# Designing a minibinder against CheD

The surface covered in this example lies mainly near the N-terminus of the probable chemoreceptor glutamine deamidase CheD from Halobacillus, where exposed strands and their connecting loop offer backbone hydrogen bonds and nonpolar side chains. A 63-residue minibinder meets it chiefly through its own N-terminal loop and third strand.

Target sequence: MGESLVVDNSIQVQITGLGSCIGLVIYDEHKPITGVAHIMLPFSPGMHVHKEKRSKYADTALLDLVHDMKRKGASVHRLKAKIAGGAQMYPLRTASEDMRVGHRNIRAVKEALKRYSIPLISEDVGGASGRTIRFDPTTKFLHIKKVHEGAFFI

Starting binder: MIIQLSKSEIEDMAIDKKKNKIYFGLSKGDGKTQIYIPNDKKSIEKLKKENPEFYEVFKEFIQ

All structures and changes in binding described here are computed, and none is measured. Each round modifies the best design so far and is compared with it. Residues belong to the binder unless labelled as the target's.

## The N-terminal loop and third strand

Round 1 changes Ile3 to Leu and Tyr36 to Phe. Ile3 rests against target Val6 and Lys72, while Tyr36 pairs its backbone with target Gln12 and leans on target Gln14. The variant is predicted to bind more tightly, and both substitutions are kept. Phe36 preserves the tyrosine's contacts, and Leu3 also reaches target Val7 and Asp8, perhaps because it branches farther from the backbone.

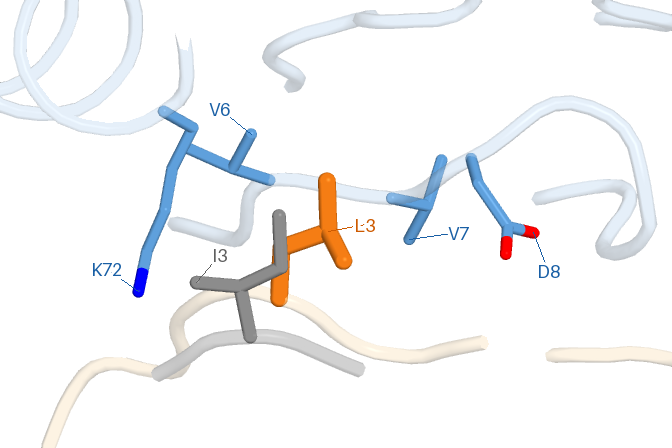
Ile3 to Leu beside target Val6, Val7, Asp8 and Lys72, with old side chains gray, new ones orange and target residues blue. The close-ups each come from a single predicted structure, whose polar contacts are dashed; the text counts only contacts that most of the models share.

Round 2 makes Ile35 to Gly, Phe36 to Asn and Pro38 to Asp. Ile35 contacts target Ile11, Phe36 lies along target Gln12 and Gln14, and Pro38 grazes target Ser10. The design comes out far behind in the prediction, with no reliable binding position. Removing two large hydrophobic side chains and introducing flexible glycine probably undermines the strand.

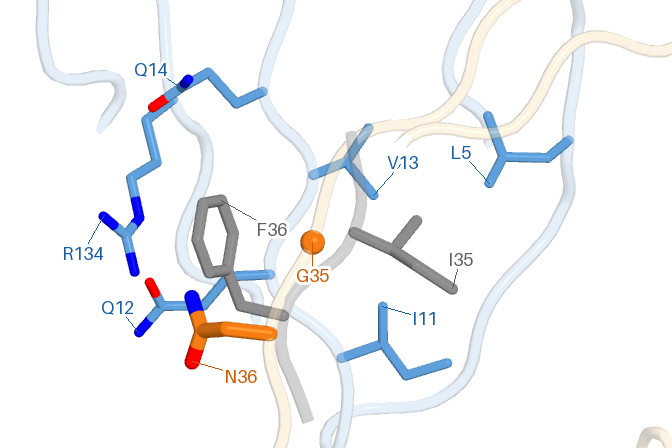
Phe36 to Asn and Ile35 to Gly, overlaid on the earlier pose near target Ile11, Gln12 and Gln14.

In round 3, Leu5 to Met accompanies Lys32 to Ser. Leu5 touches target Leu5, and Lys32 forms backbone hydrogen bonds with target Thr16. The pair is predicted to be helpful and is carried forward. Those contacts survive, Ser32 bonds to the backbone of target Met1, and Leu26 joins in against target Leu5. A small polar residue may fit this loop well, although the two effects cannot be separated.

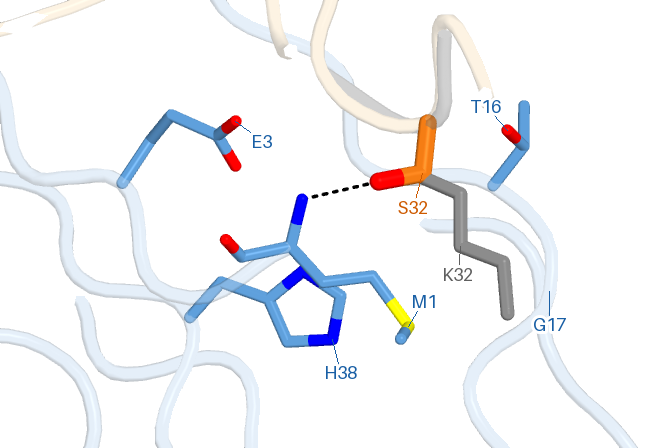
Lys32 to Ser near target Met1, Thr16 and His38.

Round 4 tries Ser6 to Arg, Ser8 to Asp and Ser32 to Leu. The original serines respectively bond to target Ser4, brush target Glu3, and bond to target Met1 and Thr16. The result is much inferior by the score, and no dependable complex emerges. Bulkier residues may crowd the loops, and Asp8 may repel target Glu3.

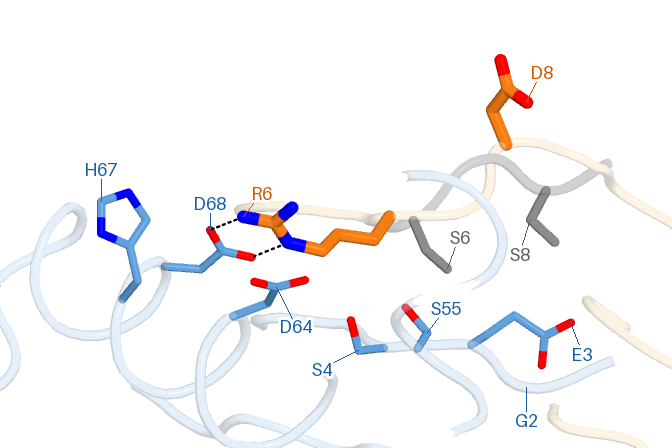
Ser6 to Arg and Ser8 to Asp near target Glu3 and Ser4.

## Around target Glu3 and Gln14

Round 5 combines Glu9 to Asp, Thr33 to Ile and Gln34 to Lys. Glu9 has no steady partner, Thr33 hydrogen-bonds to target Glu3, and Gln34 to target Gln14 and Thr16. The set is predicted to be harmless but no improvement, so it is dropped. Ile33 nestles against target Glu3, Leu5 and His38, while Lys34 keeps the backbone pairing but loses glutamine's other bonds. Gains and losses may cancel.

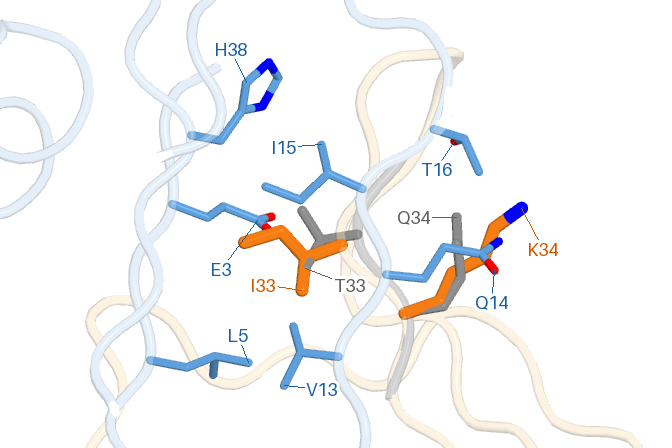
Thr33 to Ile and Gln34 to Lys near target Glu3, Leu5, Gln14 and Thr16.

Round 6 makes Gly25 to Arg, Thr33 to Ile and Ser43 to Met. Of the original residues, only Thr33 has a steady contact, with target Glu3. This design comes out ahead in the prediction, and all three are retained. Ile33 lies against target Glu3 and Leu5, Met43 skims target Ser10, and Arg25 finds no lasting partner. Nonpolar packing at 33 is a plausible contributor, though it is not tested alone.

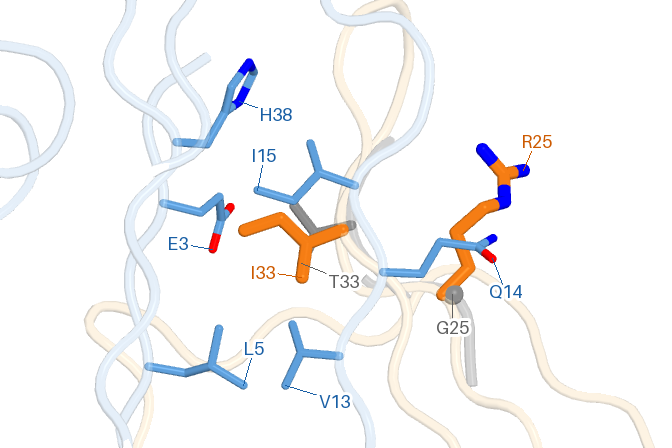
Thr33 to Ile and Gly25 to Arg, with target Glu3, Leu5 and His38.

## The flanking loops and first helix

Round 7 introduces Ile2 to Leu, Ser6 to Ile and Pro38 to Ser. Ile2 now sits against target Val6, Val7, Asp8 and Lys72, Ser6 bonds to target Ser4, and Pro38 grazes target Ser10. Predicted binding is far weaker, and the binder's placement is uncertain. Losing the serine hydroxyl or proline's rigidity could matter, as could the new shape at 2.

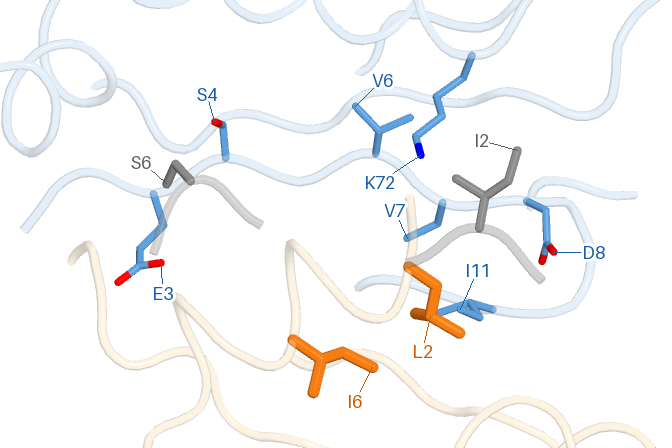
Ile2 to Leu and Ser6 to Ile, overlaid on the earlier pose near target Ser4, Val6 and Lys72.

Round 8 pairs Lys7 to Asn with Met43 to Tyr. Lys7 has no steady contact, and Met43 only skims target Ser10. The pair is predicted to be very harmful. Yet Tyr43 hydrogen-bonds to target Ser10, Asn7 brushes target Glu52, and Met1 and Leu3 gain contacts. The contacts leave this loss unexplained.

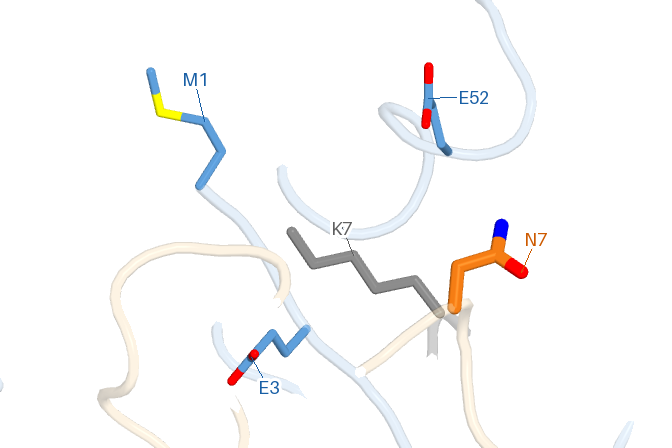
Lys7 to Asn near target Glu3 and Glu52.

Round 9 tests Lys7 to Ile, Gly31 to Tyr and Ser32 to Met. Lys7 remains unpartnered, Gly31 lightly touches target Met1, Thr16 and His38, and Ser32 bonds to target Thr16. The variant falls far behind in the prediction and settles into no clear pose. The loop may need glycine's small size or unusual backbone angles.

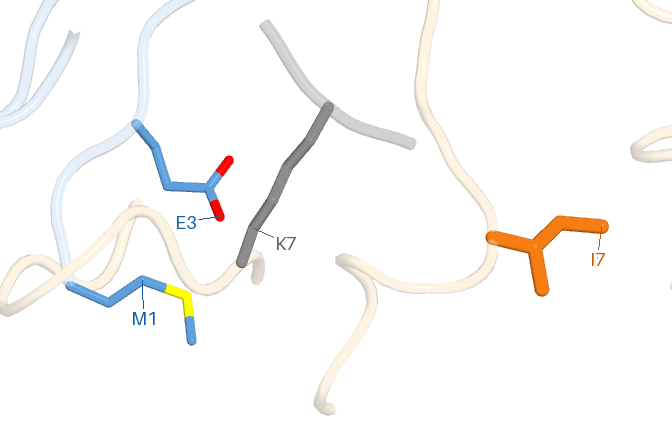
Lys7 to Ile, overlaid on the earlier pose near target Met1 and Glu3.

## The strand and the loop leading into it

Round 10 makes Gly31 to Ser, Phe36 to Ser and Ile37 to Pro. Gly31 skirts target Thr16 and His38, Phe36 covers target Gln12, Gln14 and Arg134, and Ile37 touches target Ile11. The design is predicted to bind far more weakly, without a credible docked arrangement. Serine gives up the ring's packing, and proline, lacking a backbone NH, probably disrupts the strand.

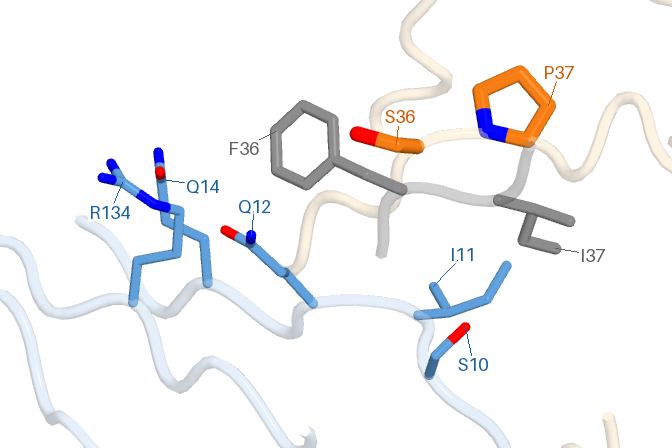
Phe36 to Ser and Ile37 to Pro near target Ile11, Gln12, Gln14 and Arg134.

Round 11 brings Ser32 to Lys, Gln34 to Phe and Met43 to Ser. The outgoing residues meet target Thr16, Gln14 and Thr16, and, faintly, Ser10, respectively. The variant is about level by the score and is not adopted. Backbone bonds at 32 and 34 persist, and Phe34 leans on target Thr16, perhaps compensating for glutamine's lost hydrogen bonds.

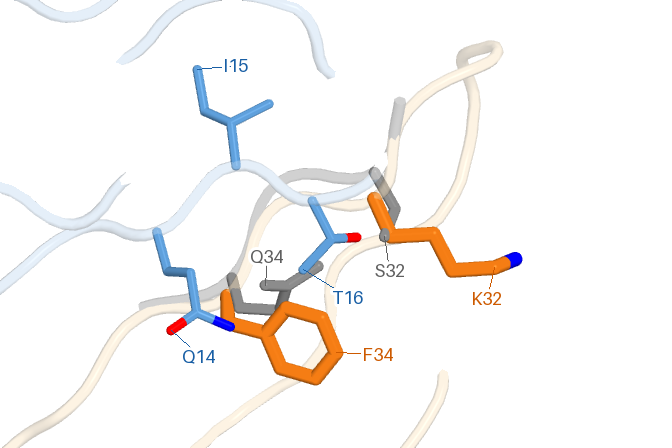
Gln34 to Phe and Ser32 to Lys beside target Gln14 and Thr16.

Round 12 joins Ile2 to Leu with Ile33 to Glu. Ile2 occupies the patch around target Val6 and Lys72, and Ile33 contacts target Glu3 and Leu5. The change is predicted to be strongly harmful. The binder docks differently, with Leu2 at target Gln12, Gln14 and Arg134, and Glu33 without a steady partner. Repulsion between Glu33 and target Glu3 may disfavor the original arrangement.

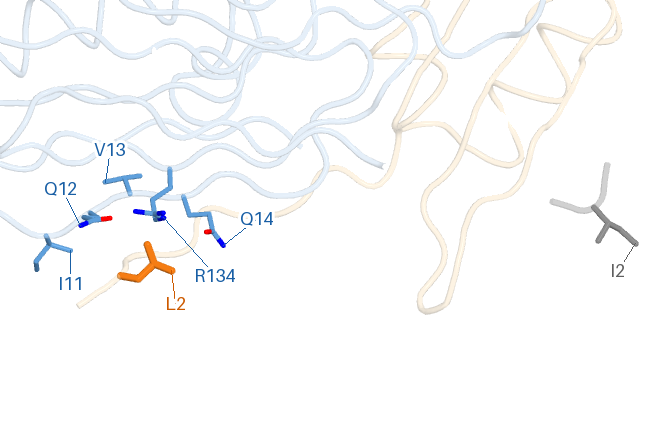
Ile2 to Leu near target Gln12, Gln14 and Arg134, with the old binder overlaid on the new pose.

Round 13 makes Ser32 to Lys and Gln34 to Lys, replacing residues that bond to target Thr16 and, for Gln34, target Gln14. The design is far inferior by the score and has no trustworthy pose. Each lysine is tolerated in an earlier combination, so their neighboring positive charges may be the difficulty.

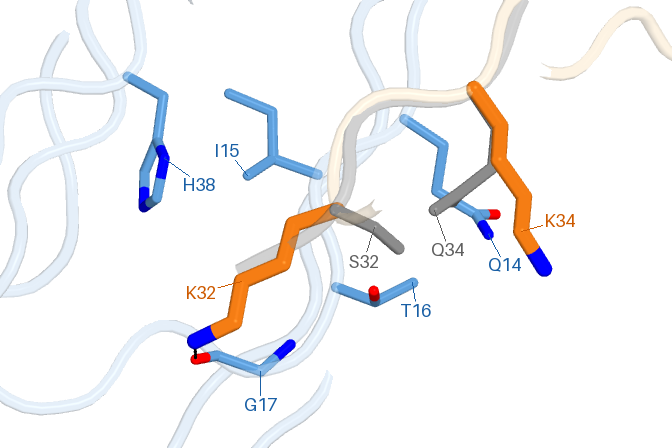
Ser32 to Lys and Gln34 to Lys near target Gln14, Thr16 and His38.

## The N-terminal loop and its neighbors

Round 14 tries Met1 to Glu, Lys7 to Ser and Ser32 to Lys. Met1 brushes target Asp8, Ser10 and Ile11, Lys7 has no steady contact, and Ser32 bonds to target Thr16. The variant is predicted to bind much more weakly, and its position is unresolved. Glu1 may repel target Asp8. This is also the third failing variant without Lys7, whose charge might complement acidic target residues nearby.

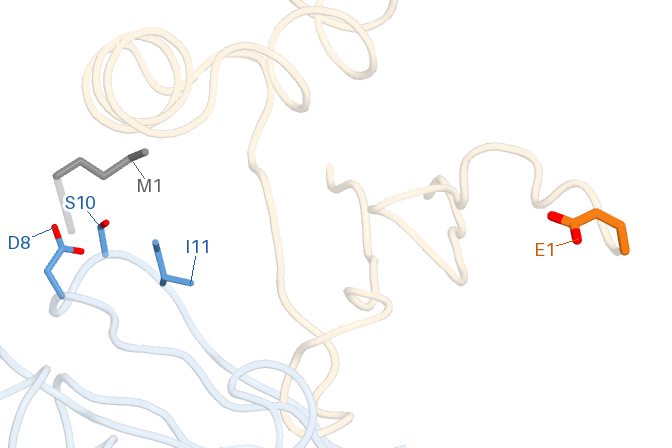
Met1 to Glu, overlaid on the earlier pose near target Asp8, Ser10 and Ile11.

Round 15 couples Ser6 to Lys with Ile37 to Phe. Ser6 bonds to target Ser4, and Ile37 rests on target Ile11. The pair comes out far behind in the prediction, yielding no convincing complex. Either larger side chain could disturb a close fit.

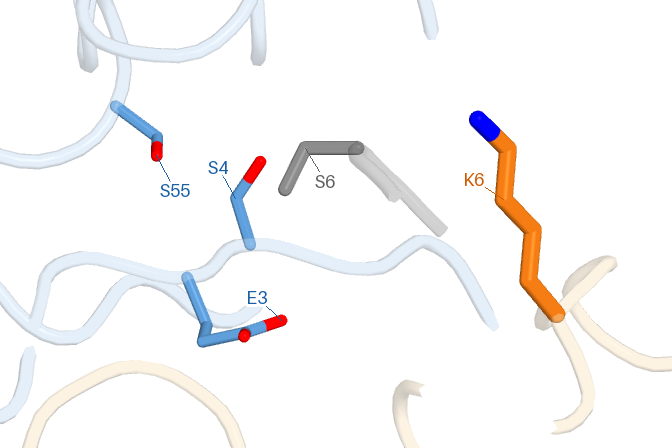
Ser6 to Lys, overlaid on the earlier pose near target Glu3, Ser4 and Ser55.

Round 16 makes Ser6 to Ala, Gly31 to Glu and Phe36 to Val. These positions respectively meet target Ser4, graze target Thr16 and His38, and cover target Gln12, Gln14 and Arg134. The set is predicted to be severely harmful, again with no reliable pose. Valine suits strands but probably cannot match the ring's reach, and the loop substitutions may add to the damage.

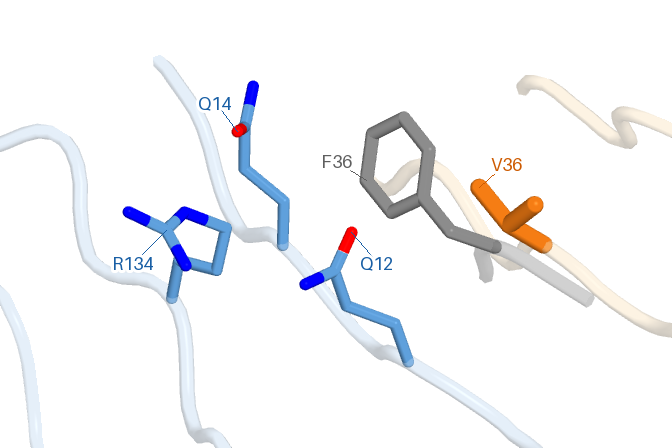
Phe36 to Val beside target Gln12, Gln14 and Arg134.

Round 17 introduces Ile2 to Phe, Lys19 to Glu and Asp30 to Asn. Ile2 contacts target Val6, Val7, Asp8 and Lys72, Lys19 has no steady partner, and Asp30 grazes target His38. The design is superior by the score, and all three are kept. Phe2 extends its packing to target Ile33, Glu19 forms a salt bridge with target Arg134, and Asn30 makes no steady contact. Gly29 and Ser32 gain bonds to target Glu3 and His38, while Gln4 and Ser6 lose theirs. Broader packing and charge pairing probably outweigh those losses.

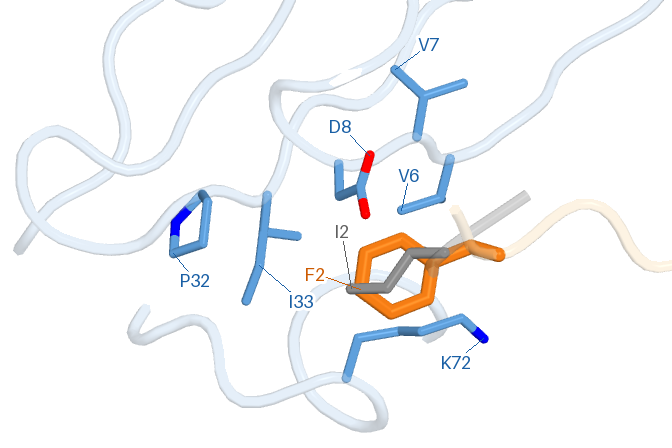
Ile2 to Phe among target Val6, Val7, Ile33 and Lys72.

Round 18 changes Met1 to His and Leu3 to Phe. Both originals now touch target Ile11, and Met1 bonds through its backbone to target Asp8. The variant is predicted to bind far more weakly. Phe3 still meets target Ile11, but His1 only brushes target Asn9, and Phe2 leaves target Val6, Val7 and Lys72. The added rings appear to pull Phe2 from its site.

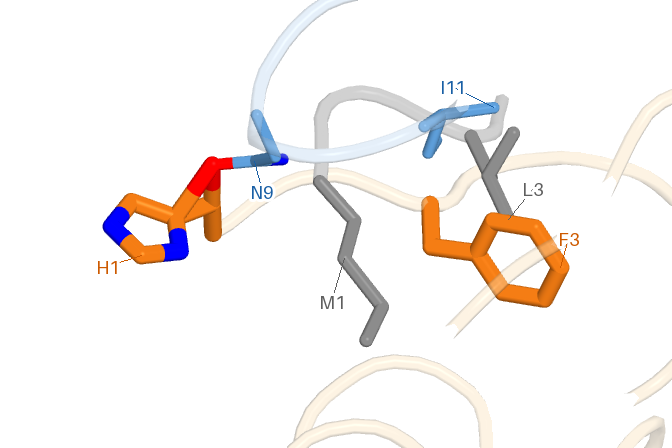
Met1 to His and Leu3 to Phe near target Asn9 and Ile11, with the old binder overlaid on the new pose.

## The strand at target Gln14 and Thr16

Round 19 combines Glu9 to Asp, Gln34 to Lys and Phe61 to Met. Only Gln34 has steady contacts, with target Gln14 and Thr16. The design comes out behind in the prediction. Lys34 retains just its backbone pairing, and Ser32 loses a bond to target Thr16. Lysine probably replaces the amide poorly, a cost perhaps masked in round 5, though Met61 could also affect the fold.

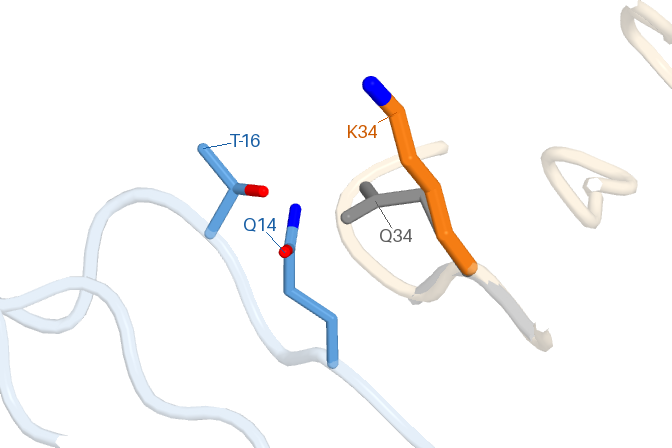
Gln34 to Lys beside target Gln14 and Thr16.

## What this target wants from a binder

The best design overall comes from round 17 and is predicted to bind far more tightly than the starting binder.

Final binder: MFLQMSKSEIEDMAIDKKENKIYFRLSKGNGSIQIFIPNDKKMIEKLKKENPEFYEVFKEFIQ

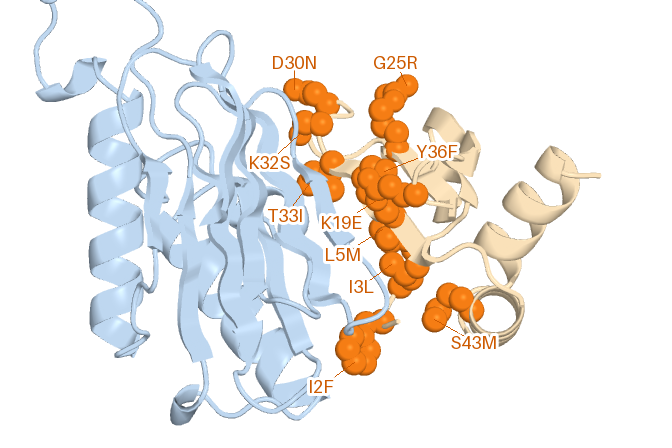
The final complex, with the target pale blue, the binder pale orange and side chains that differ from the start as orange spheres.

The predictions favor a binder whose residues 32, 34 and 36 pair their backbones with target Thr16, Gln14 and Gln12. Position 34 suits glutamine's hydrogen-bonding amide, although phenylalanine is tolerated in one combination. Position 36 suits an aromatic ring, 33 and 35 suit isoleucine, and 32 suits a small polar residue.

At the N-terminus, the favored arrangement places Phe2 against target Val6, Val7, Ile33 and Lys72, with aliphatic Met1 and Leu3 on target Ile11. Complementary charges border these contacts, Glu19 facing target Arg134 and Lys46 facing target Asp8.

The predictions discourage glycine or proline replacing the strand's isoleucines, acids beside target Glu3 or Asp8, lysines at both 32 and 34, and added rings on both sides of Phe2. Ser6, Lys7 and Gly31 are also best left alone, since every variant replacing them fares badly. Because substitutions always come in groups, each single-position preference remains an inference.